An antibody Fv against a DUF507 domain-containing protein

The starting design was an antibody Fv set against a largely helical, highly charged surface of a DUF507 domain-containing protein from Bacteria division TA06.

Target: MTSPIDRLKEIVDATCEELRYGNVSRAEAEELVQNVRREAERLIPDQMETYDLIYEARFRRLIEQFIDSQTRERASES

Starting design: VH: QVQLVQSGAEVKKPGASVKVSCKASGYRFKFYYMHWVRQAPGQGLEWMGWIIPLIGETNYTQMFQGRVTMTRDTSISTAYMEVSRLRSDDTAVYYCARIEAGNSYYGGLDVWGKGTTVTVSS VL: QSALTQPPSASGSPGQSVTISCTGTSSDVGRLRYVSWYQQHPGKAPKLMIYEVSKRASGVPDRFSGSKSGNTASLTVSGLQAEDEADYYCSSDINGEYVVFGGGTKLTVL

This is the structural model for those sequences.
Amino acid sequence: MTSPIDRLKEIVDATCEELRYGNVSRAEAEELVQNVRREAERLIPDQMETYDLIYEARFRRLIEQFIDSQTRERASES
Amino acid sequence: QVQLVQSGAEVKKPGASVKVSCKASGYRFKFYYMHWVRQAPGQGLEWMGWIIPLIGETNYTQMFQGRVTMTRDTSISTAYMEVSRLRSDDTAVYYCARIEAGNSYYGGLDVWGKGTTVTVSS
Amino acid sequence: QSALTQPPSASGSPGQSVTISCTGTSSDVGRLRYVSWYQQHPGKAPKLMIYEVSKRASGVPDRFSGSKSGNTASLTVSGLQAEDEADYYCSSDINGEYVVFGGGTKLTVL
């Protein structure tokens, strides 16, 4: 069994992969990111400012780059 | 419709193993912990453990360490629970259950399978 | 012995209120921060009623309410109806890693 902190890091890394390559909708991405945030609140409640600056910001950039851009491309093709 | 569909009833002899499946539909299987809970005849609910389908990590109650294995196949949205070296007191209904939307920190088990009856008898 | 203690039975007449307790028996169950309550009718899977101590699950009537004080969580069923006759289980985490259920309470509607 990995430590809780190592588990959170693994979850964050897998979440980034899902946002890049998982073909998820914006709504599904928000659901996943919220689930990960709530896990972080349980494991590192005193470090959530750092979490927001690093991991939450990264998730937002990935959503914009890989999910929101795909939505614009599909709409322009219709 | 969020749904968990479990495999059918099993009859086993002491010393054998049983593997129960739990197929999820209506939600993104990877996004939520899956829990396994059992209930012996006339008894209360007993938590066995969870799996994180996104990464495959597990956590088992101490009673089941070394006898239980929880796995998943994300390509078919299916969780599995296997108990080895079965004893007669492993006779129970085995449930899979999903953590409530929003995660394990705030949630309860909001979606349950119908249960799989495992009978262990000589 | 479960680390959460519930009375084995409770009862009330239609229209009355009944409270079921769930008490942590050691420091192992933490401070009951994330208590859930489940209803189970015979032959059925459990149904989530309350999570996070006091939040009702989707579709659960507001006559079901949860609370806690100290090491004791409580489920209150007001306006008791015949269909409320069931087994009720509390659950909590142990140090954020494991889940434990109480032993269950059989609620009888008289």
């Amino acid at each position: 069994m990995t430590s809780p902190i190592d588990r959170l890091k693994e979850i964050v890394d897998a979440t980034c992969e899902e946002l890049r390559y998982g073909n998820v909708s914006r709504a599904e991405a928000e659901e996943l990111v919220q689930n990960v945030r709530r896990e972080a609140e349980r494991l590192i409640p005193d470090q959530m400012e750092t979490y927001d600056l690093i991991y939450e910001a990264r998730f937002r950039r990935l959503i914009e780059q890989f999910i929101d851009s795909q939505t614009r491309e599909r709409a322009s093709e219709s | 419709q969020v749904q968990l569909v479990q495999s059918g009833a099993e009859v086993k002899k002491p010393g054998a193993s049983v593997k129960v499946s739990c197929k999820a539909s209506g939600y993104r299987f990877k996004f939520y912990y899956m829990h396994w809970v059992r209930q012996a005849p006339g008894q209360g609910l007993e938590w066995m453990g969870w799996i994180i389908p996104l990464i495959g990590e597990t956590n088992y109650t101490q009673m089941f360490q070394g006898r239980v294995t929880m796995t998943r196949d994300t390509s078919i949205s299916t969780a599995y629970m296997e108990v080895s070296r079965l004893r007669s007191d492993d006779t129970a209904v085995y449930y899979c259950a999903r953590i409530e939307a929003g995660n394990s920190y705030y949630g309860g088990l909001d979606v349950w399978g119908k249960g799989t009856t495992v009978t262990v008898s000589s | 012995q479960s680390a959460l203690t519930q009375p084995p039975s409770a009862s009330g007449s239609p229209g009355q209120s009944v409270t079921i307790s769930c008490t942590g028996t050691s420091s192992d169950v933490g401070r009951l921060r994330y208590v859930s309550w489940y209803q189970q009718h015979p032959g059925k899977a459990p149904k989530l009623m309350i999570y996070e101590v006091s939040k009702r699950a989707s579709g659960v009537p507001d006559r079901f309410s949860g609370s806690k004080s100290g090491n004791t969580a409580s489920l209150t069923v007001s306006g008791l109806q015949a269909e409320d006759e069931a087994d009720y289980y509390c659950s909590s985490d142990i140090n954020g890693e494991y889940v434990v259920f109480g032993g269950g309470t059989k609620l009888t509607v008289l």

Residues are numbered sequentially along each chain. All structures here, and every gain, loss or tie in affinity, were computed rather than measured.

The heavy chain made most of the contact. In CDR-H1, R28 and K30 formed salt bridges with target E18, R28 also paired with E28, and F31, Y32 and Y33 lay along target E28 to E39. CDR-H2 covered target R7 to A14, while CDR-H3 reached N35, R38 and R42. The backbone of light-chain G96 hydrogen-bonded to target R42.

Variant 1. Heavy-chain Y106→K and light-chain Y98→M replaced tyrosines that had no steady target contact. The predicted effect on affinity was detrimental. K106 lay against target R42, M98 made no lasting contact, and heavy-chain R28 lost its salt bridge to target E18. Lysine beside arginine may have been repulsive, but neither mutation was tested alone.

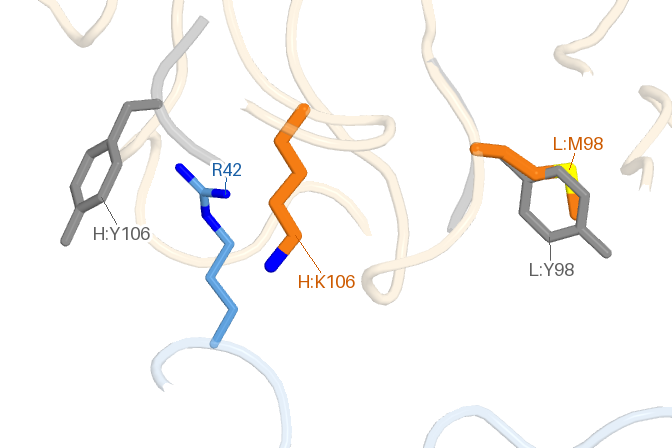
Heavy-chain Y106→K and light-chain Y98→M near target R42, with the old binder overlaid on the new pose; old side chains are gray, new ones orange and target residues blue. These views use one predicted model apiece and draw its polar contacts as dashes; the text goes by what most predictions agree on, which may be fewer bonds.

Variant 2. Heavy-chain Y106→S put a small polar residue in place of the same unengaged tyrosine. This mutant looked like an improvement in predicted affinity and became the best design so far. S106 only grazed target R42, so the contacts did not explain the gain.

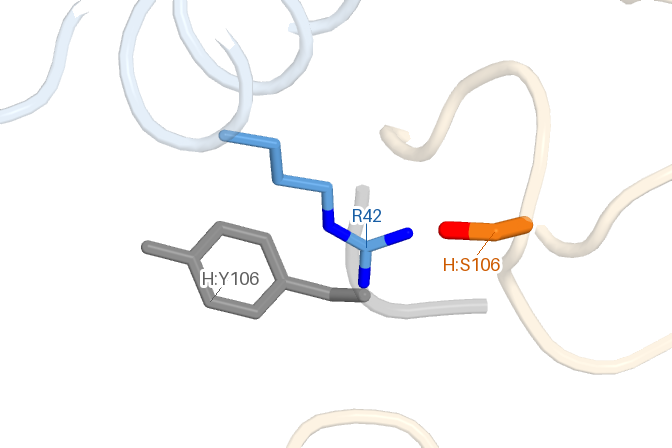
Heavy-chain Y106→S near target R42, with the old binder overlaid on the new pose.

Variant 3. Heavy-chain I55→T and E100→Q changed an isoleucine resting on target E10 and I11 and a glutamate with no steady contact. The variant was predicted to lower affinity. T55 kept I11 but lost E10, Q100 stayed unengaged, and light-chain E52 lost a salt bridge to target R42. Reduced nonpolar coverage at 55 was a plausible cause, though E100→Q may have contributed.

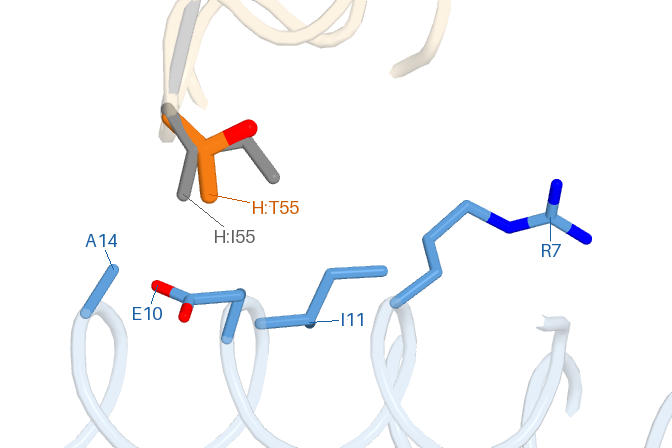
Heavy-chain I55→T beside target R7, E10, I11 and A14.

Variant 4. Heavy-chain G102→S and Y105→H altered a glycine that brushed target N35 and a tyrosine lying against E39 and L43. Afterward, the target was expected to be bound about as well as by the best design so far. S102 hydrogen-bonded to N35 and H105 to E39, but heavy-chain F31 and Y32 lost their hydrogen bonds to target N35 and E31. Gains and losses may have cancelled, and the pair was not kept.

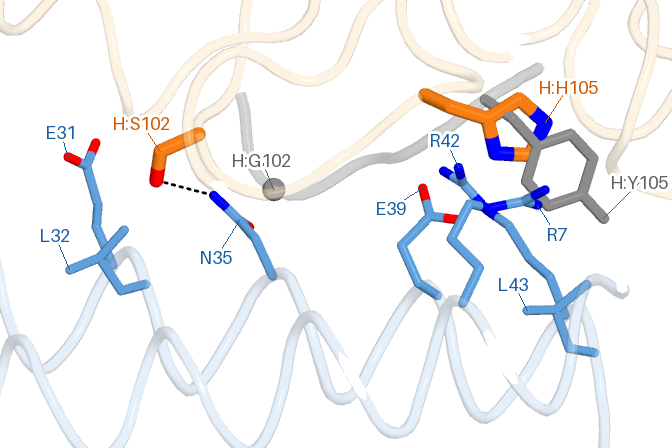
Heavy-chain G102→S and Y105→H among target residues including N35, E39 and L43.

Variant 5. Heavy-chain Y32→F removed the hydroxyl from a tyrosine that touched and hydrogen-bonded to target E31. With this mutation, predicted affinity fell sharply. F32 had no steady contact, and neighboring F31 lost its backbone hydrogen bond to target N35. In this setting, the hydroxyl probably helped seat the loop.

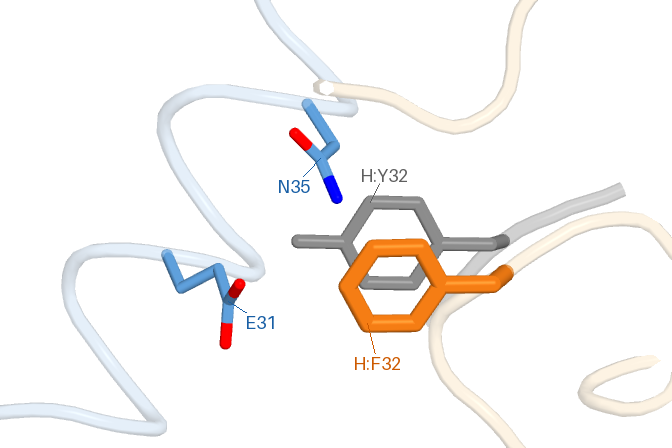
Heavy-chain Y32→F near target E31 and N35.

Variant 6. Heavy-chain Y33→R and A101→F replaced a tyrosine hydrogen-bonded to target E39 and an alanine that skimmed N35 and R38. The computed effect on affinity was strongly beneficial, making this the best design so far. R33 formed a salt bridge with E39, despite sitting near positively charged target R42, and F101 settled against target E31 and Q34. The pose shifted: heavy-chain R28 reached the target loop at G22 to V24, while W50 and I52 left target R7. Charge pairing and added ring contact could both have helped, but their shares could not be separated.

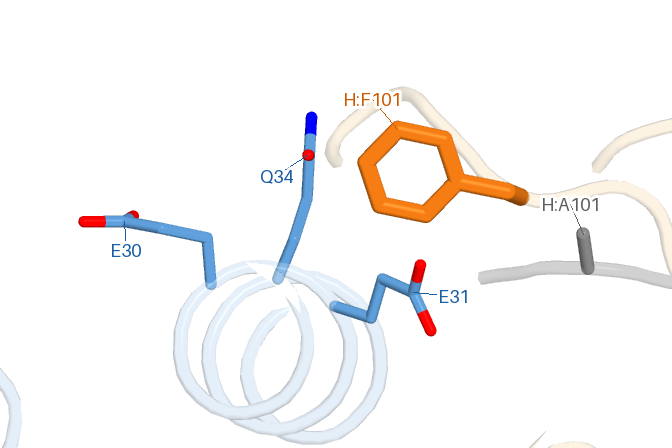
Heavy-chain A101→F beside target E30, E31 and Q34.

Variant 7. Heavy-chain I55→T and S104→T changed the isoleucine on target E10 and I11 and a serine lightly touching R38 and E41. In the prediction, this looked like a large step backward. T55 again held only I11. T104 made a backbone hydrogen bond to R38, but heavy-chain R28 let go of the target loop. A second setback with T55 cast suspicion on it without isolating it.

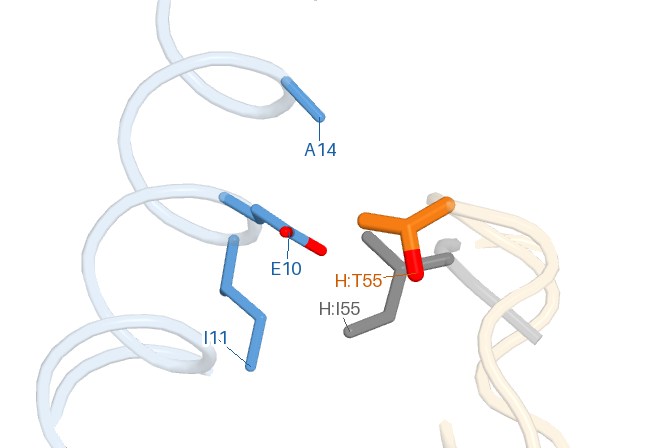
Heavy-chain I55→T beside target E10, I11 and A14.

Variant 8. Heavy-chain W50→Y and G102→T replaced a tryptophan lying against target R42 and a glycine just reaching Q34, N35 and R38. The variant was expected to lower affinity. Y50 scarcely reached R42, T102 had no steady contact, and heavy-chain I99 and E100 lost contacts with R38. Either the smaller ring or a branched residue constraining CDR-H3 could have been responsible.

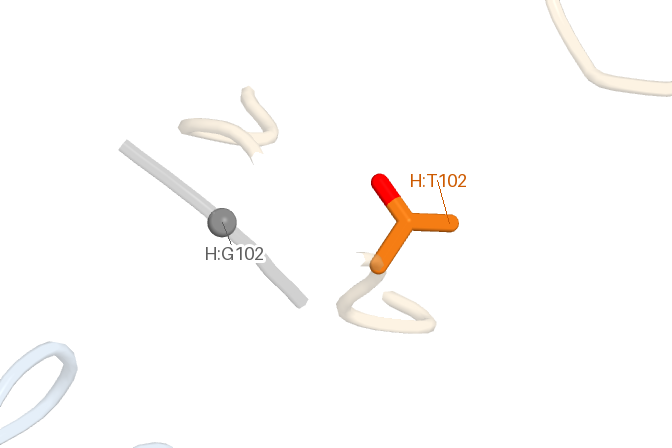
Heavy-chain G102→T, with the old binder overlaid on the new pose and no target residue close enough to draw.

Variant 9. Heavy-chain I55→Y put an aromatic ring where isoleucine met target E10 and I11. The target was then expected to be bound far more weakly than by the best design so far. Y55 touched I11 and E39 and made a backbone hydrogen bond with target R7, but lost E10. Heavy-chain Y32 also lost its hydrogen bond to target E31, and W50 left R42. Together with the threonine variants, this suggested a site suited to isoleucine's size and shape.

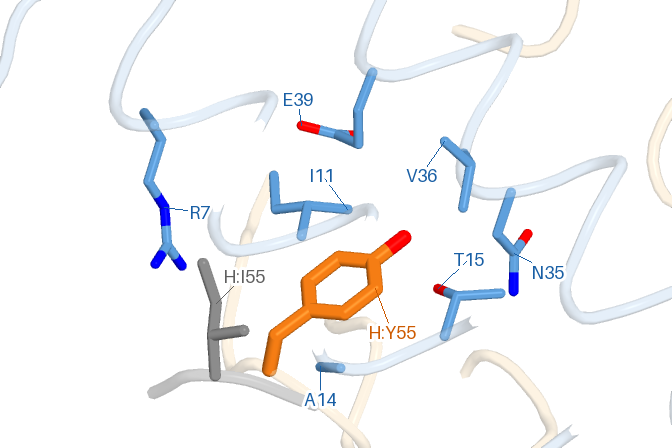
Heavy-chain I55→Y among target residues including R7, I11 and E39.

Variant 10. Heavy-chain S106→H enlarged a residue that now grazed target R38. Predicted affinity stayed about where it was, and serine was retained. H106 also only grazed R38, while heavy-chain I99 lost contact with it. Position 106 appeared peripheral in this pose.

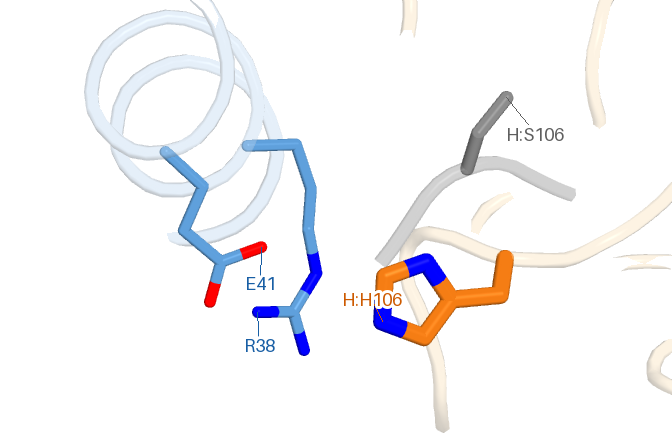
Heavy-chain S106→H near target R38 and E41.

Variant 11. Heavy-chain L54→Y and light-chain E97→W replaced a leucine on target A14 and a glutamate salt-bridged to R42. The modelled effect on affinity was strongly detrimental. Y54 still met A14, and W97 lay against R42 but could not pair with its charge. Heavy-chain K30 also lost its salt bridge to target E18, although R28 gained one. Removing the acid or crowding A14 could each have been costly.

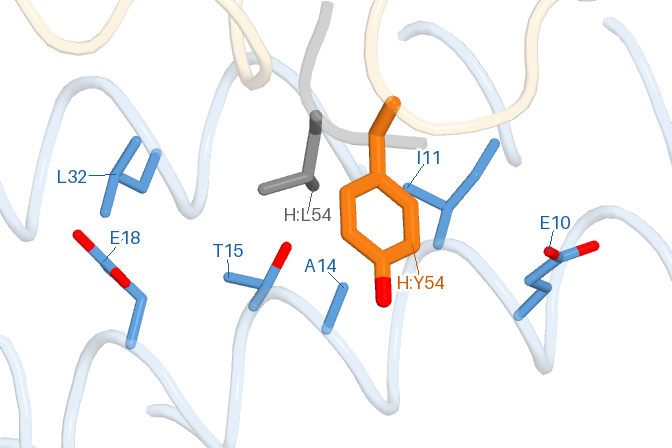
Heavy-chain L54→Y among target residues including A14 and E18.

Variant 12. Heavy-chain Y105→P removed a ring resting on target E41. For predicted affinity, this looked like a wash, and it was not adopted. P105 made only slight contact with target R38, suggesting that the tyrosine's contact had contributed little.

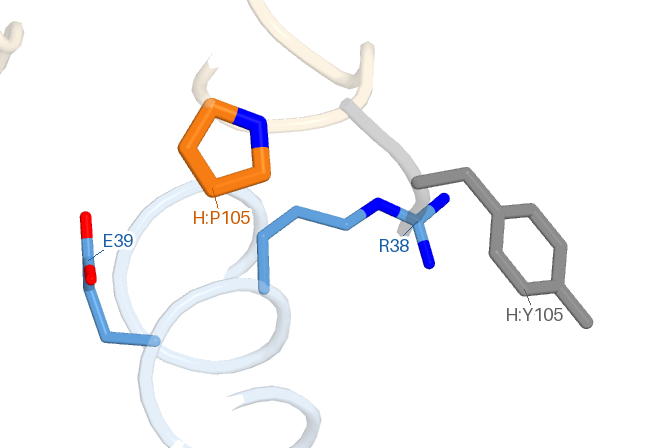
Heavy-chain Y105→P near target R38 and E39, with the old binder overlaid on the new pose.

Variant 13. Heavy-chain I99→V shortened a side chain that leaned on target R38. The variant was predicted to preserve affinity, and isoleucine stayed. V99 had no steady target contact, so this contact, too, seemed dispensable.

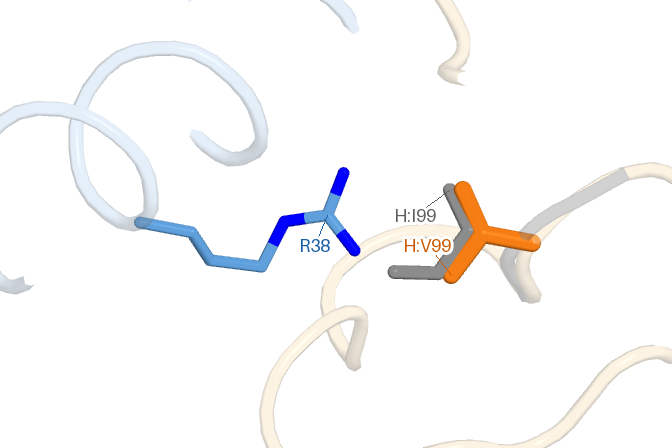
Heavy-chain I99→V near target R38.

Variant 14. Heavy-chain E57→Q neutralized a glutamate that, in the current pose, formed salt bridges with target R7 and R42. Following this mutation, predicted binding was far weaker than for the best design so far. Q57 touched target T2 and R7 without those bridges, and heavy-chain R28 loosened from the target loop. Since glutamine is nearly the same size, charge was probably what mattered.

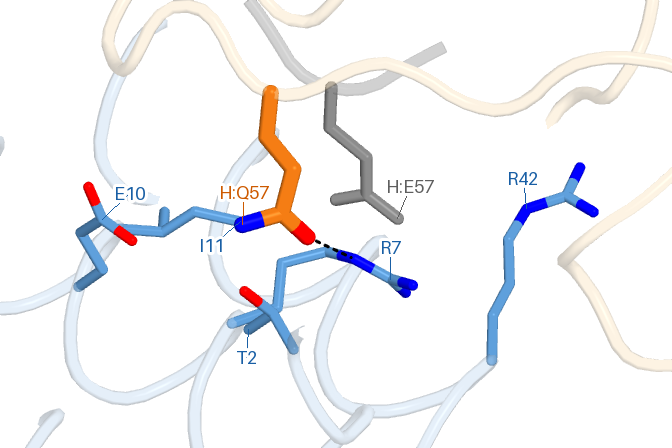
Heavy-chain E57→Q among target residues including T2, R7 and R42.

Variant 15. Heavy-chain F31→Y and Y32→F exchanged neighboring rings. F31 had touched target E18, V24, E28 and L32, with a backbone hydrogen bond to N35, and Y32 had hydrogen-bonded to E31. Computed affinity held roughly level, and the exchange was not kept. Y31 hydrogen-bonded to E18 and the backbone of target A14, while F32 lay against E31, L32 and N35. Unlike in variant 5, F32 stayed engaged, perhaps because of Y31 or the shifted pose.

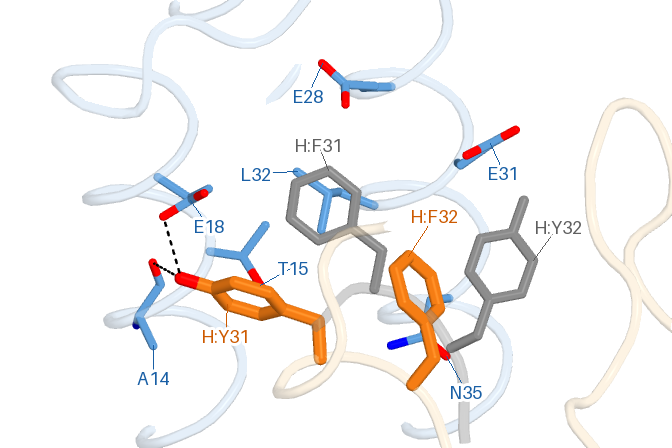
Heavy-chain F31→Y and Y32→F among target residues including A14, E18, E31 and N35.

Variant 16. Heavy-chain R33→Y and E57→W replaced the arginine paired with target E39 and the glutamate paired with R7 and R42. The predicted effect on affinity was heavily detrimental. Y33 hydrogen-bonded to E39, while W57 spread over target T2, D6, R7 and E10, hydrogen-bonding to the last. The pose moved, and heavy-chain F31 and Y32 lost their hydrogen bonds. Broad neutral contact apparently could not replace the charge pairs.

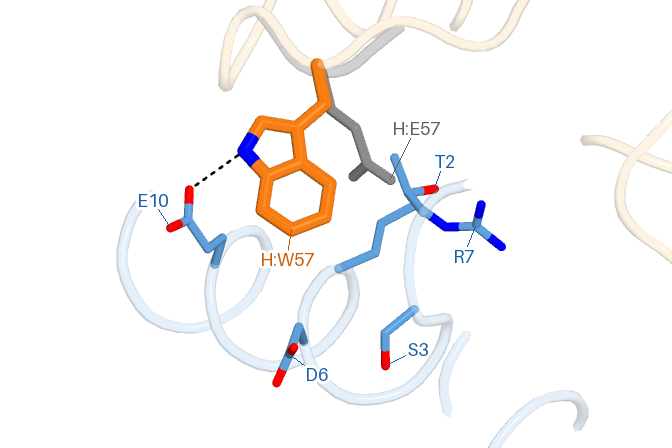
Heavy-chain E57→W beside target residues including T2, D6, R7 and E10, with the old binder overlaid on the new pose.

Variant 17. Heavy-chain S106→Y restored the original tyrosine where serine brushed target R38. The prediction showed little difference in affinity, and serine remained. Y106 only skimmed target R38, E41 and R42. Serine's earlier advantage thus seemed to depend on the design around it.

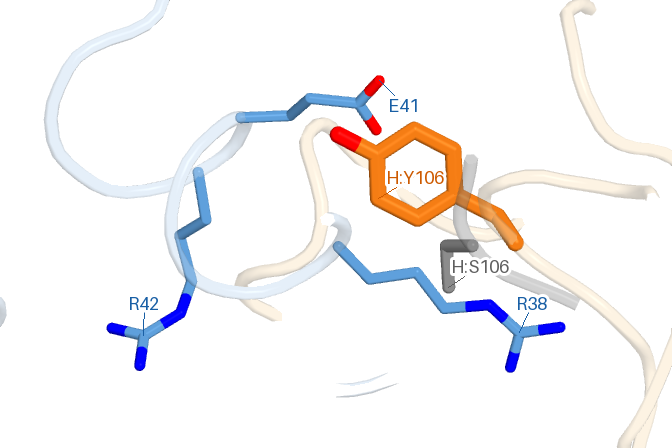
Heavy-chain S106→Y near target R38, E41 and R42.

Variant 18. Heavy-chain Y105→R put a positive charge where tyrosine rested on target E41. The variant was expected to preserve affinity and was not carried forward. R105 formed a salt bridge with E41 and a backbone hydrogen bond with target R38. The cost of stripping water from the charges, or the nearby target arginines, may have offset these bonds.

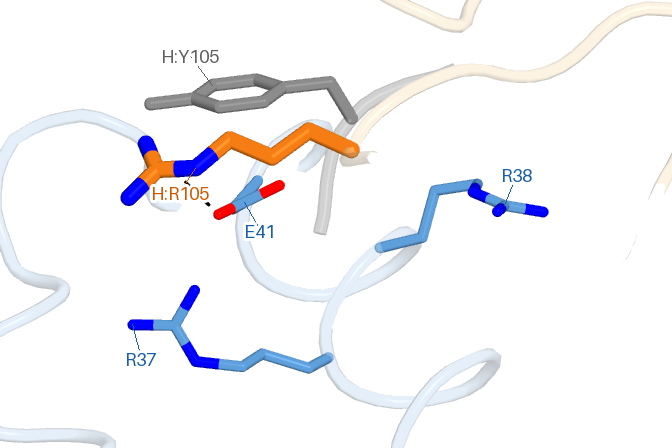
Heavy-chain Y105→R near target R37, R38 and E41.

The best design overall was variant 6, carrying heavy-chain Y33→R, A101→F and Y106→S. Its interface was modelled with confidence, and its predicted binding was far better than the starting design's.

Final design: VH: QVQLVQSGAEVKKPGASVKVSCKASGYRFKFYRMHWVRQAPGQGLEWMGWIIPLIGETNYTQMFQGRVTMTRDTSISTAYMEVSRLRSDDTAVYYCARIEFGNSYSGGLDVWGKGTTVTVSS VL: QSALTQPPSASGSPGQSVTISCTGTSSDVGRLRYVSWYQQHPGKAPKLMIYEVSKRASGVPDRFSGSKSGNTASLTVSGLQAEDEADYYCSSDINGEYVVFGGGTKLTVL

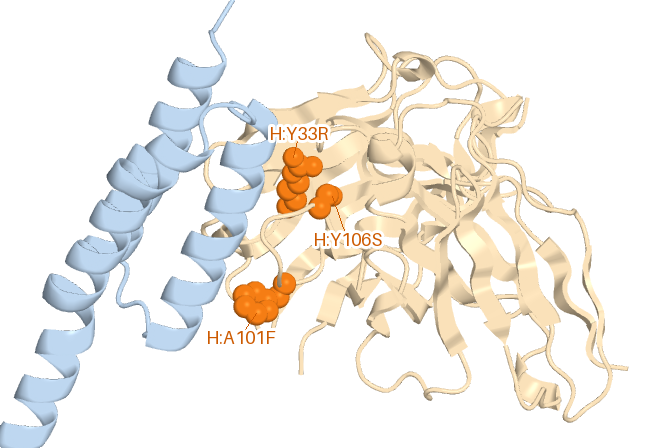
The whole final complex, with the target pale blue, the binder pale orange and side chains that differ from the start as orange spheres.

For this target, the predictions favored matching charges at particular sites. The clearest case was heavy-chain E57 between target R7 and R42. Heavy-chain R33 facing target E39 and light-chain E97 facing R42 fitted the same pattern, though neither was changed alone. Heavy-chain R28 and K30, never mutated, paired with target E28 and E18.

The predictions also favored heavy-chain isoleucine at 55 over target E10 and I11, and aromatic rings at 31, 32 and 101 along the helix from target E28 to N35. Tyrosine was the safer choice at 32. Heavy-chain L54 and W50 were worth keeping, on weaker evidence from paired mutations, while 99, 105 and 106 tolerated the changes tried in the final pose. The things to avoid were neutralizing heavy-chain E57, shrinking or enlarging I55, and adding local contacts at the expense of CDR-H1's hold on the target.